Biochemist: The target is an Immunity protein 63 domain-containing protein from Acidobacteriota, possibly just one domain of it, and the binder is a 75-residue minibinder.

Target sequence: MTKELKILQAEYNELCQRVRPYDGQYTILTEREDVGVAHVEFTGGEYHYIVTERGLDLERRSTADRCEILYWMIYSLTFWMGVEFEFKNRIEGPDSRRMIFAHWLEQMKKADQAMADRLEIDIAEILAKNPFIDQDSSG

Starting binder: GKKKKKKRFKDKFLPYQRKRMRDYYDAKRELERRREKKDSDDDDDDDDEDRKARRKFRRAKRRLYRIIIDFDPDD

Here is the predicted structure of the unmutated complex.
Amino acid sequence: MTKELKILQAEYNELCQRVRPYDGQYTILTEREDVGVAHVEFTGGEYHYIVTERGLDLERRSTADRCEILYWMIYSLTFWMGVEFEFKNRIEGPDSRRMIFAHWLEQMKKADQAMADRLEIDIAEILAKNPFIDQDSSG
Amino acid sequence: GKKKKKKRFKDKFLPYQRKRMRDYYDAKRELERRREKKDSDDDDDDDDEDRKARRKFRRAKRRLYRIIIDFDPDD
Repeated sequence: MTKELKILQAEYNELCQRVRPYDGQYTILTEREDVGVAHVEFTGGEYHYIVTERGLDLERRSTADRCEILYWMIYSLTFWMGVEFEFKNRIEGPDSRRMIFAHWLEQMKKADQAMADRLEIDIAEILAKNPFIDQDSSG
Repeated sequence: GKKKKKKRFKDKFLPYQRKRMRDYYDAKRELERRREKKDSDDDDDDDDEDRKARRKFRRAKRRLYRIIIDFDPDD
């Protein structure tokens, strides 16, 4: 694993420990697994965030900025924590995104306040296109 | 037709969201079940059922992500 990936992994672990403390270490995936999970490469002076399935790149994003790829990684981690939280605590009626986004932001705030501020803007943009819609029980 | 985007979105969004949440959870549970089985049985690392379960999970995850993050009512 390259020096740049080792530094990224150490920084990723630090952020993850703030979100969910753990006696071991959080690691990054640096090899393709082809099961729809992201892995990271460092080539050509850039970090590459790559999702593959059966050898095909489903998604690829690149940046020279470690803060940017860390945001992508923590964004994904905390988003799916929000999804899981909503499923375990689901309430009939409300748009599930209400609980998902609230928990997502709460977890991001544990990781880094600047990332949370950015996430709040990203969530506002999502809601501008698709406002919350709750189930109407007038029937 | 002149279907209102907001009414059409409301009528479809919550049923779609619920279904995709269910699909995601069911596919995730199946992958976890297969991982536990593979830990106790070592003969069939890439059988058709494992491949189908991984593909189903990836699709369910992507479809759930899209309706939560990327859903465009005009799609």

What is the site like?

Structural biologist: It combines a helical surface, including the target's Phe79, Trp80 and Arg97, with neighbouring strands and loops that carry acidic residues such as Glu33 and Glu53. Two binder helices lie against it. All the structures and binding outcomes here are computed predictions, and none has been measured.

Biochemist: The first trial puts leucine in place of the binder's Tyr25 and glutamine in place of Tyr65. What do those tyrosines touch?

Structural biologist: Tyr25, in the first helix, rests on the target's Phe87, and Tyr65, in the second, on Phe79 and Trp80. The modelled interaction gets weaker. Both replacements keep those partners, so losing broad aromatic surfaces may be the cost, though neither swap can be blamed individually.

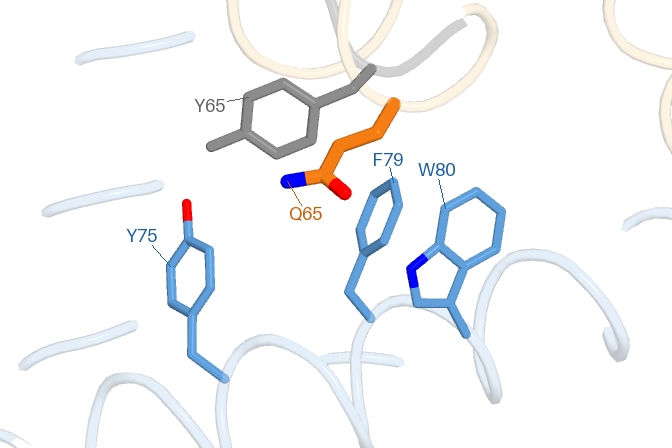
Glutamine in place of Tyr65 near the target's Tyr75, Phe79 and Trp80, with the old side chain gray, the new one orange and target residues blue. Dashes in these pictures mark polar contacts in a single prediction; the text counts only contacts that most of the models share.

Biochemist: Back on the starting design, what about proline in place of Leu14?

Structural biologist: Leu14 nestles against the target's Asp95, Ile133, Asp134 and Gln135. This variant is expected to be a weaker binder. Proline only grazes Ile133 and Gln135, and the binder's Lys10 and Gln17 lose contacts too. Lacking a backbone amide hydrogen, proline probably also disturbs the first helix.

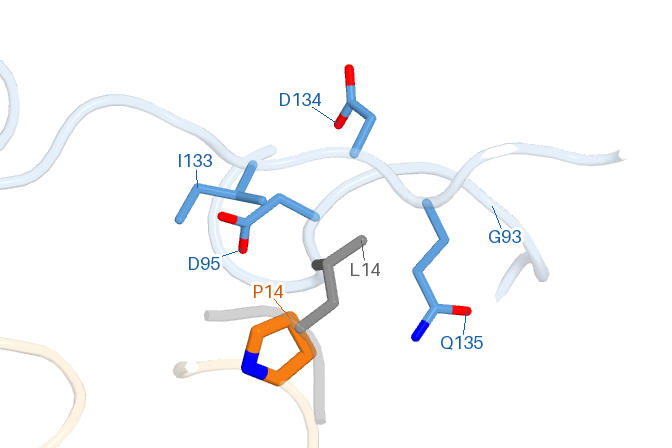
Proline in place of Leu14, with the target's Asp95, Ile133, Asp134 and Gln135.

Biochemist: And histidine in place of Tyr65, by itself?

Structural biologist: From the tyrosine's position on the target's Phe79 and Trp80, the modelled interaction gets weaker. Histidine reaches both residues, but its smaller, more polar ring may cover them less well in this design.

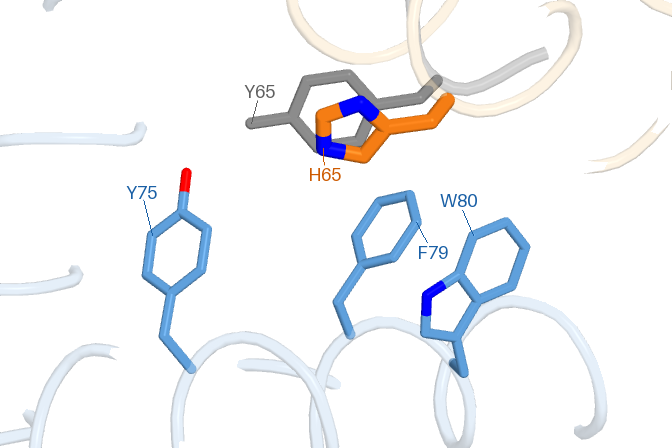
Histidine in place of Tyr65, with the target's Tyr75, Phe79 and Trp80.

Biochemist: Trial four has phenylalanine in place of Lys10 and tryptophan in place of Tyr24.

Structural biologist: Lys10 leans on the target's Ile133, and Tyr24 on Trp80 and Val83. A weaker binder is expected. Phe10 extends to the target's Asp134 and Gln135, and Trp24 to Glu84 and Phe87, but the binder's Leu14 leaves Asp95 and Asp134. The added bulk may displace existing packing.

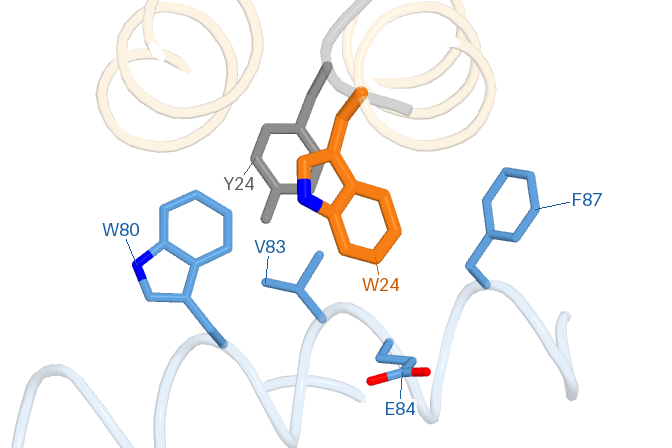
Tryptophan in place of Tyr24, with the target's Trp80, Val83, Glu84 and Phe87.

Biochemist: What happens with phenylalanine in place of Lys61 and tyrosine in place of Ile68?

Structural biologist: Both sit in the second helix, Lys61 against the target's Trp80 and Ile68 against Phe79, Arg97 and Phe101. The modelled interaction gets far weaker, and the binder can no longer be placed reliably. There are no new contacts to interpret, though one or both rings may be too large.

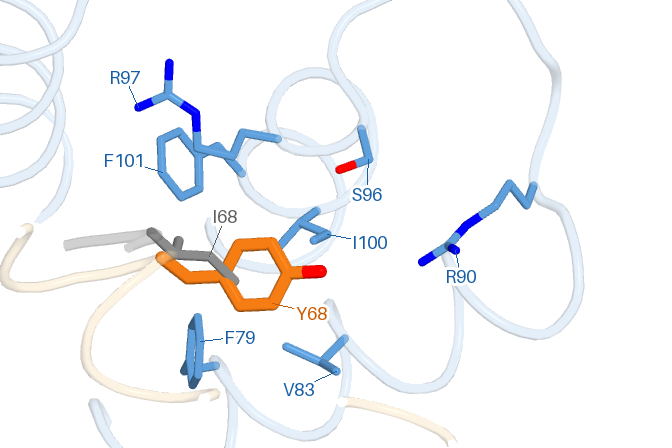
Tyrosine in place of Ile68, with target residues including Phe79, Arg97 and Phe101.

Biochemist: How about tyrosine in place of Arg18?

Structural biologist: Arg18 lies near the target's Arg90, another positive charge. The variant is expected to be a far weaker binder. Tyrosine merely brushes the target's Pro94 and Gln135, while the binder's Leu14 slips off Asp95 and Gln17 loosens from Ser96. A rigid ring may suit this loop poorly, but the contacts don't explain so large a drop.

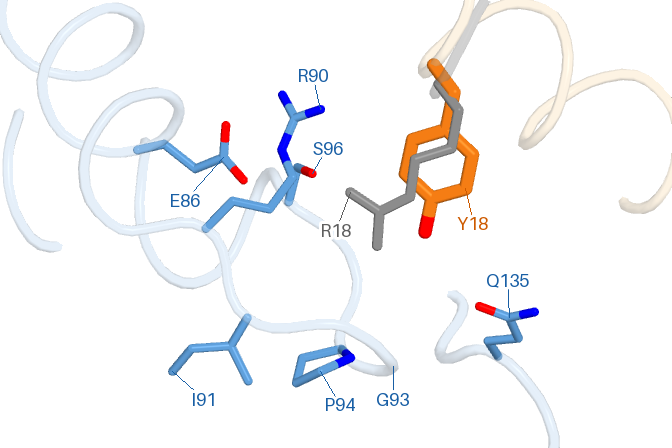
Tyrosine in place of Arg18, with target residues including Arg90, Pro94 and Gln135.

Biochemist: Trial seven puts asparagine in place of Arg58 and valine in place of Pro73.

Structural biologist: Arg58 lies against the target's Gly36 and Glu53, while Pro73, in a loop, has no stable partner. The modelled interaction is essentially unchanged, so neither swap is kept. Val73 stays free, and Asn58 touches Gly36 and hydrogen-bonds to the target's Val35 backbone. The binder's Arg51 and Arg54 engage Glu33, but its Phe13 and Gln17 lose contacts, perhaps offsetting that.

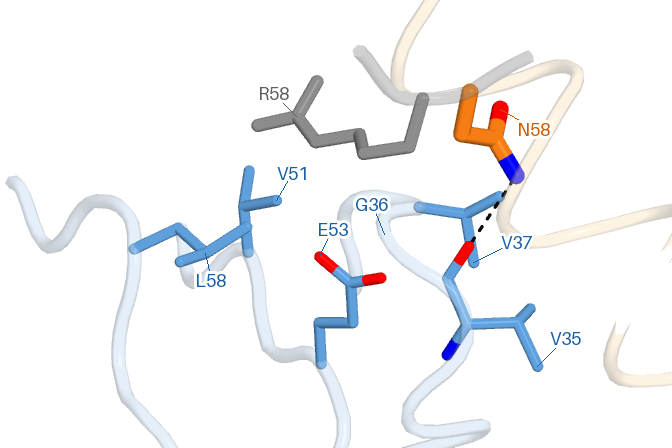
Asparagine in place of Arg58, with target residues including Val35, Gly36 and Glu53.

Biochemist: What does lysine in place of Gln17 do?

Structural biologist: Gln17 hydrogen-bonds to the target's Asp95 and Ser96. The variant is expected to bind about as well as the start. Lysine forms a salt bridge with Asp95 and still bonds to Ser96, but the binder's Leu14 and Tyr24 lose some packing. It looks like an even trade.

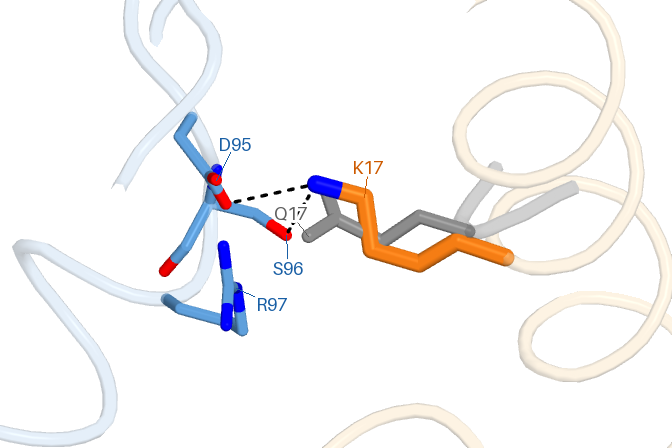
Lysine in place of Gln17, with the target's Asp95, Ser96 and Arg97.

Biochemist: Next comes tyrosine in place of Phe13, with asparagine in place of Arg58.

Structural biologist: Phe13 rests on the target's Arg97, and Arg58 on Gly36 and Glu53. The modelled interaction gets stronger, making this the best design so far, and both swaps carry forward. Tyr13 keeps its packing, adds a hydrogen bond to Arg97 and reaches the target's Ile133. Asn58 again bonds to the Val35 backbone, while the binder's Arg51 and Arg54 engage Glu33. Tyrosine's hydroxyl plausibly helps, but no variant tests it alone.

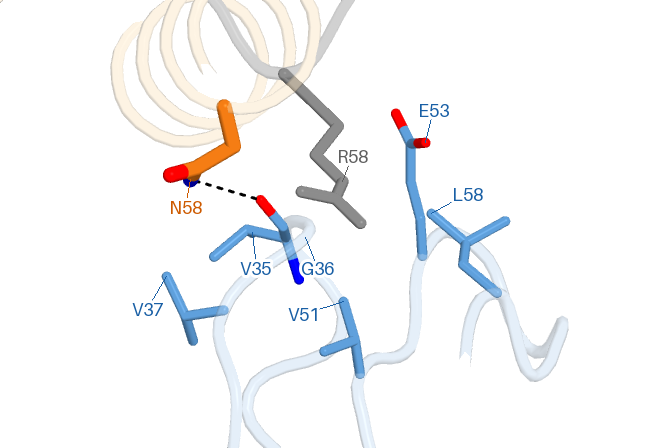
Asparagine in place of Arg58, shown with the target's Val35, Gly36, Glu53 and Leu58.

Biochemist: On that design, what about glutamate in place of Phe9?

Structural biologist: Phe9 touched the target's Asn130 and Ile133 at the start, but now has no lasting contact. The result is expected to be a stronger binder and becomes the best design so far. Glu9 has no partner either. The binder's Pro73 meets Asn130 while its Phe71 and Ile69 lose some packing, which doesn't explain the gain. Perhaps an acid suits this exposed, lysine-rich stretch of helix.

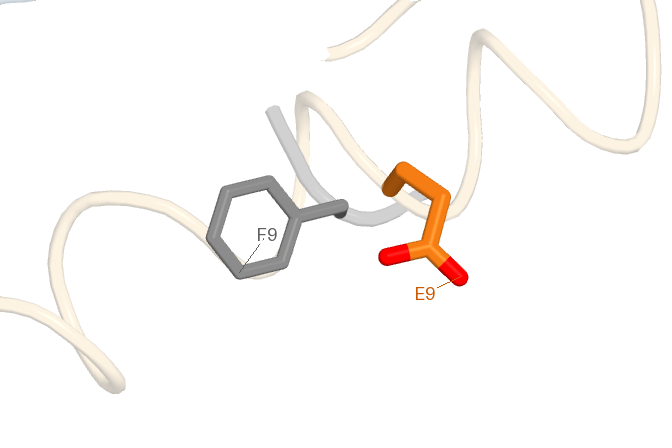
Glutamate in place of Phe9, with no target residue close enough to draw.

Biochemist: With Glu9 carried forward, trial eleven has alanine in place of Asp11 and leucine in place of Ile68.

Structural biologist: Asp11 has no steady partner, and Ile68 sits against the target's Phe79, Arg97 and Phe101. The modelled interaction hardly changes, so neither is kept. Ala11 remains free. Leu68 exchanges Phe101 for the target's Ile100, and the binder's Ile69 picks up Phe101. A similarly sized aliphatic side chain seems to fit.

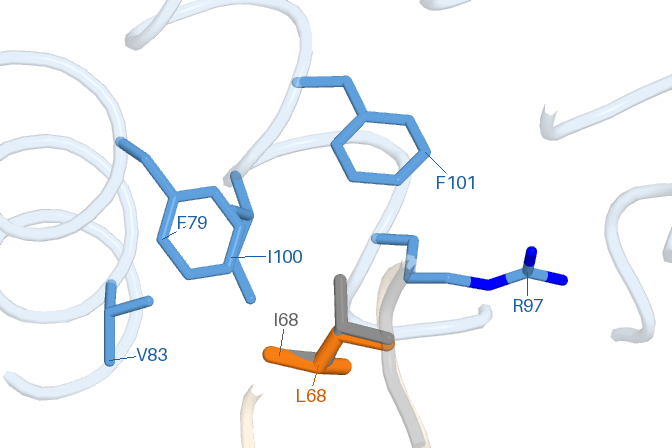
Leucine in place of Ile68, with the target's Phe79, Arg97, Ile100 and Phe101.

Biochemist: And glycine in place of Lys12, together with lysine in place of Arg54?

Structural biologist: Lys12 makes no regular contact, while the binder's Arg54 forms a salt bridge with the target's Glu33 and rests on Val35. This is expected to be a weaker binder than the best design so far. Lys54 keeps only Val35, and Gly12 grazes Gln135. The binder's Tyr13 moves from Arg97 and Ile133 to Ser96. Either swap could be responsible.

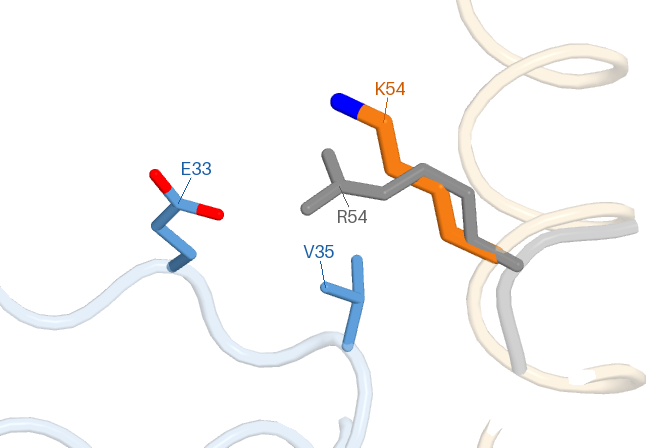
Lysine in place of Arg54, with the target's Glu33 and Val35.

Biochemist: What about histidine in place of Tyr65 and valine in place of Ile69?

Structural biologist: Tyr65 now lies on the target's Tyr75, Phe79 and Trp80, and Ile69 on Phe79, Trp104 and Ile126. The modelled interaction holds steady, and neither swap is adopted. Both smaller residues keep the same partners. Histidine's earlier cost therefore seems to depend on context, either the accompanying valine or the swaps carried forward since.

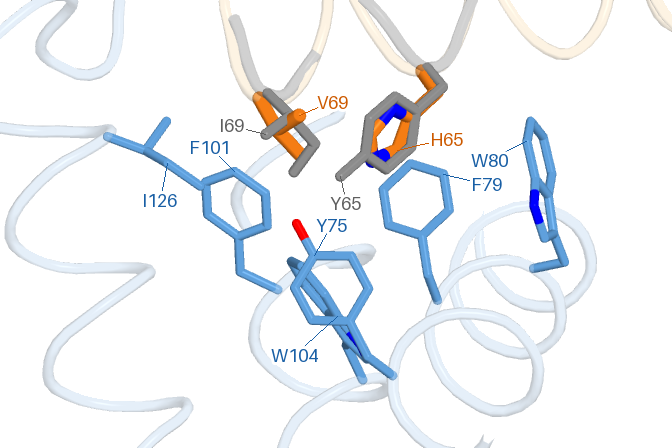
Histidine in place of Tyr65 and valine in place of Ile69, with target residues including Phe79, Trp80 and Trp104.

Biochemist: Trial fourteen is threonine in place of Asp43.

Structural biologist: Asp43, in the second helix, has no stable contact with the target. The variant is expected to be neither a stronger nor a weaker binder. Threonine finds no partner either, probably because the position is too remote.

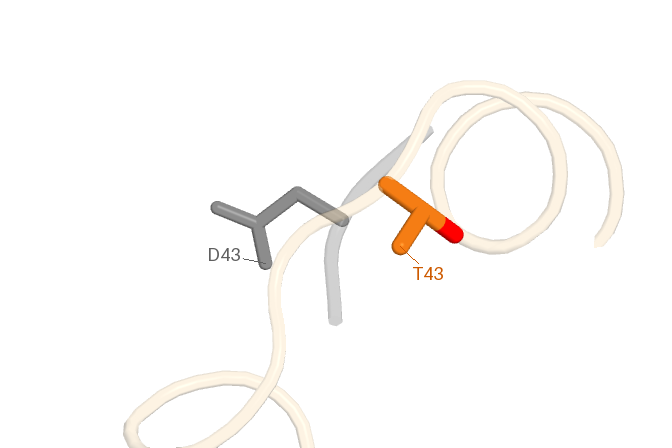
Threonine in place of Asp43, with no target residue near enough to show.

Biochemist: What does glycine in place of Lys12 do alone?

Structural biologist: Lys12 has no steady partner to lose, yet the modelled interaction gets weaker. Gly12 skims the target's Gln135, and the binder's Tyr13 again leaves Arg97 and Ile133 for Ser96. This swap is enough to cause a decline, probably because flexible glycine loosens the helix that positions Tyr13.

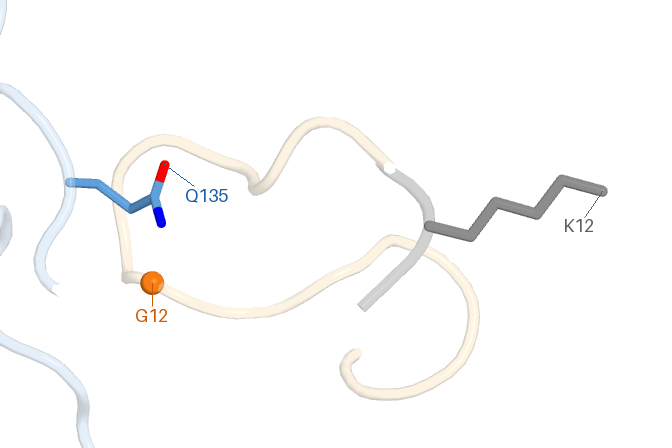
Glycine in place of Lys12 near the target's Gln135, with the old binder laid onto the new pose.

Biochemist: And lysine in place of Arg54 alone?

Structural biologist: The binder's arginine pairs with the target's Glu33 and lies on Val35. The modelled interaction stays about level. Lysine keeps Val35 without the salt bridge, which suggests the bridge adds little and glycine drove the paired result.

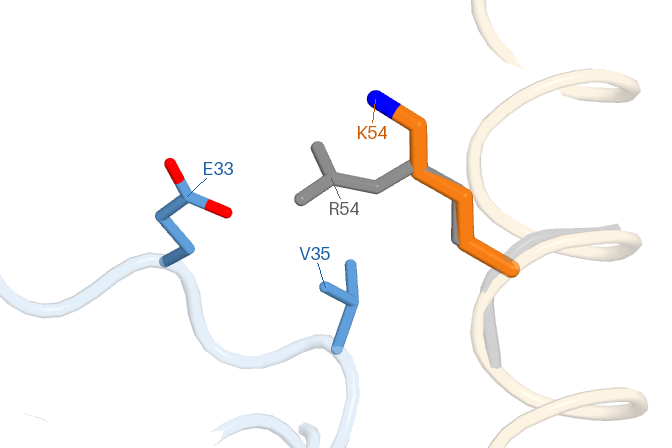
Lysine in place of Arg54, beside the target's Glu33 and Val35.

Biochemist: What about serine in place of Met21?

Structural biologist: In the best design so far, Met21 rests on the target's Ser96. A comparable binder is expected. Serine hydrogen-bonds to the target's Arg90, and the binder's Gln17 regains its bond to the Ser96 backbone. Polar contacts may compensate for the lost packing.

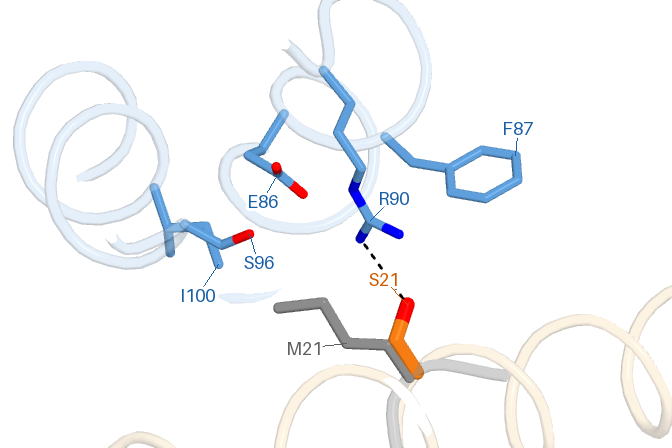
Serine in place of Met21, with target residues including Arg90 and Ser96.

Biochemist: Trial eighteen puts glutamine in place of Arg54.

Structural biologist: That is the binder arginine on the target's Glu33 and Val35 again. The modelled interaction is much the same. Glutamine holds only Val35, so even the positive charge appears dispensable, perhaps because water competes for exposed charges.

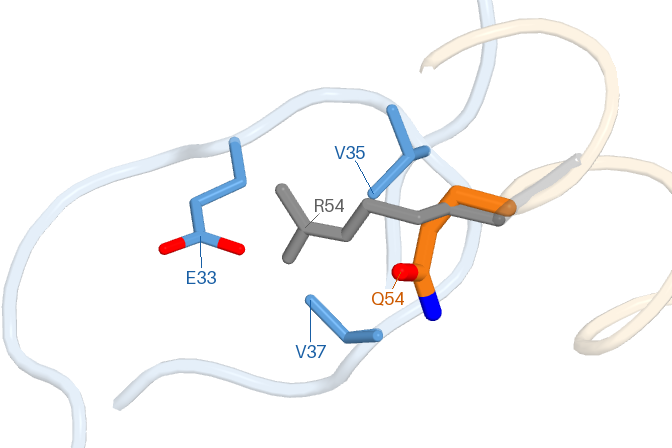
Glutamine in place of Arg54, with the target's Glu33, Val35 and Val37.

Biochemist: And lysine in place of Arg59?

Structural biologist: Arg59 forms a salt bridge with the target's Glu53. The variant is expected to be an equally strong binder, or nearly so. Lysine makes no lasting contact, but the binder's Arg62 also pairs with Glu53 in the best design so far, which may make this bridge redundant.

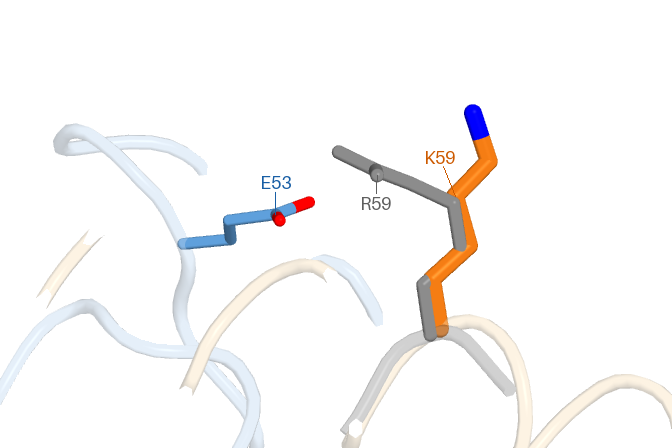
Lysine in place of Arg59, with the target's Glu53.

Biochemist: Which design comes out best overall?

Structural biologist: The one from trial ten, with glutamate in place of Phe9, tyrosine in place of Phe13 and asparagine in place of Arg58. It is expected to be a far stronger binder than the start, and its interface is predicted with confidence.

Its sequence: GKKKKKKREKDKYLPYQRKRMRDYYDAKRELERRREKKDSDDDDDDDDEDRKARRKFNRAKRRLYRIIIDFDPDD

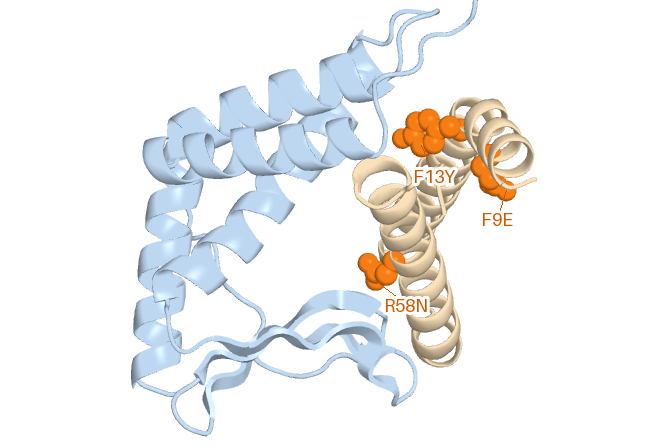
The whole final complex, with the target pale blue, the binder pale orange and side chains that differ from the start as orange spheres.

Biochemist: So what does this target want from a binder?

Structural biologist: The predictions favor hydrophobic cover for the target's Phe79, Trp80 and their neighbours, supplied by the binder's Leu64, Tyr65, Ile68 and Ile69, with Tyr24 and Tyr25 extending it toward Phe87. Positions 68 and 69 suit aliphatic side chains, and tyrosine is the safest choice at 65.

On the first helix, they favor Tyr13 against the target's Arg97, Leu14 against the Ile133 loop, a hydrogen-bond donor at 17 for Asp95, and arginine at 18, which ends up bonded to Gln135. Glutamate is preferred to phenylalanine at 9. Asn58 suits the target's Val35 backbone, though its benefit is seen only alongside Tyr13. Binder positions 21, 43, 54 and 59 tolerate the swaps tried, and the salt bridges from 54 and 59 each seem optional.

They disfavor glycine at 12, proline at 14, tyrosine at 18, and the bulky aromatic pairs tried at 10 and 24 or at 61 and 68. Keeping the first helix firm and the existing packing intact appears to matter more than simply adding contacts.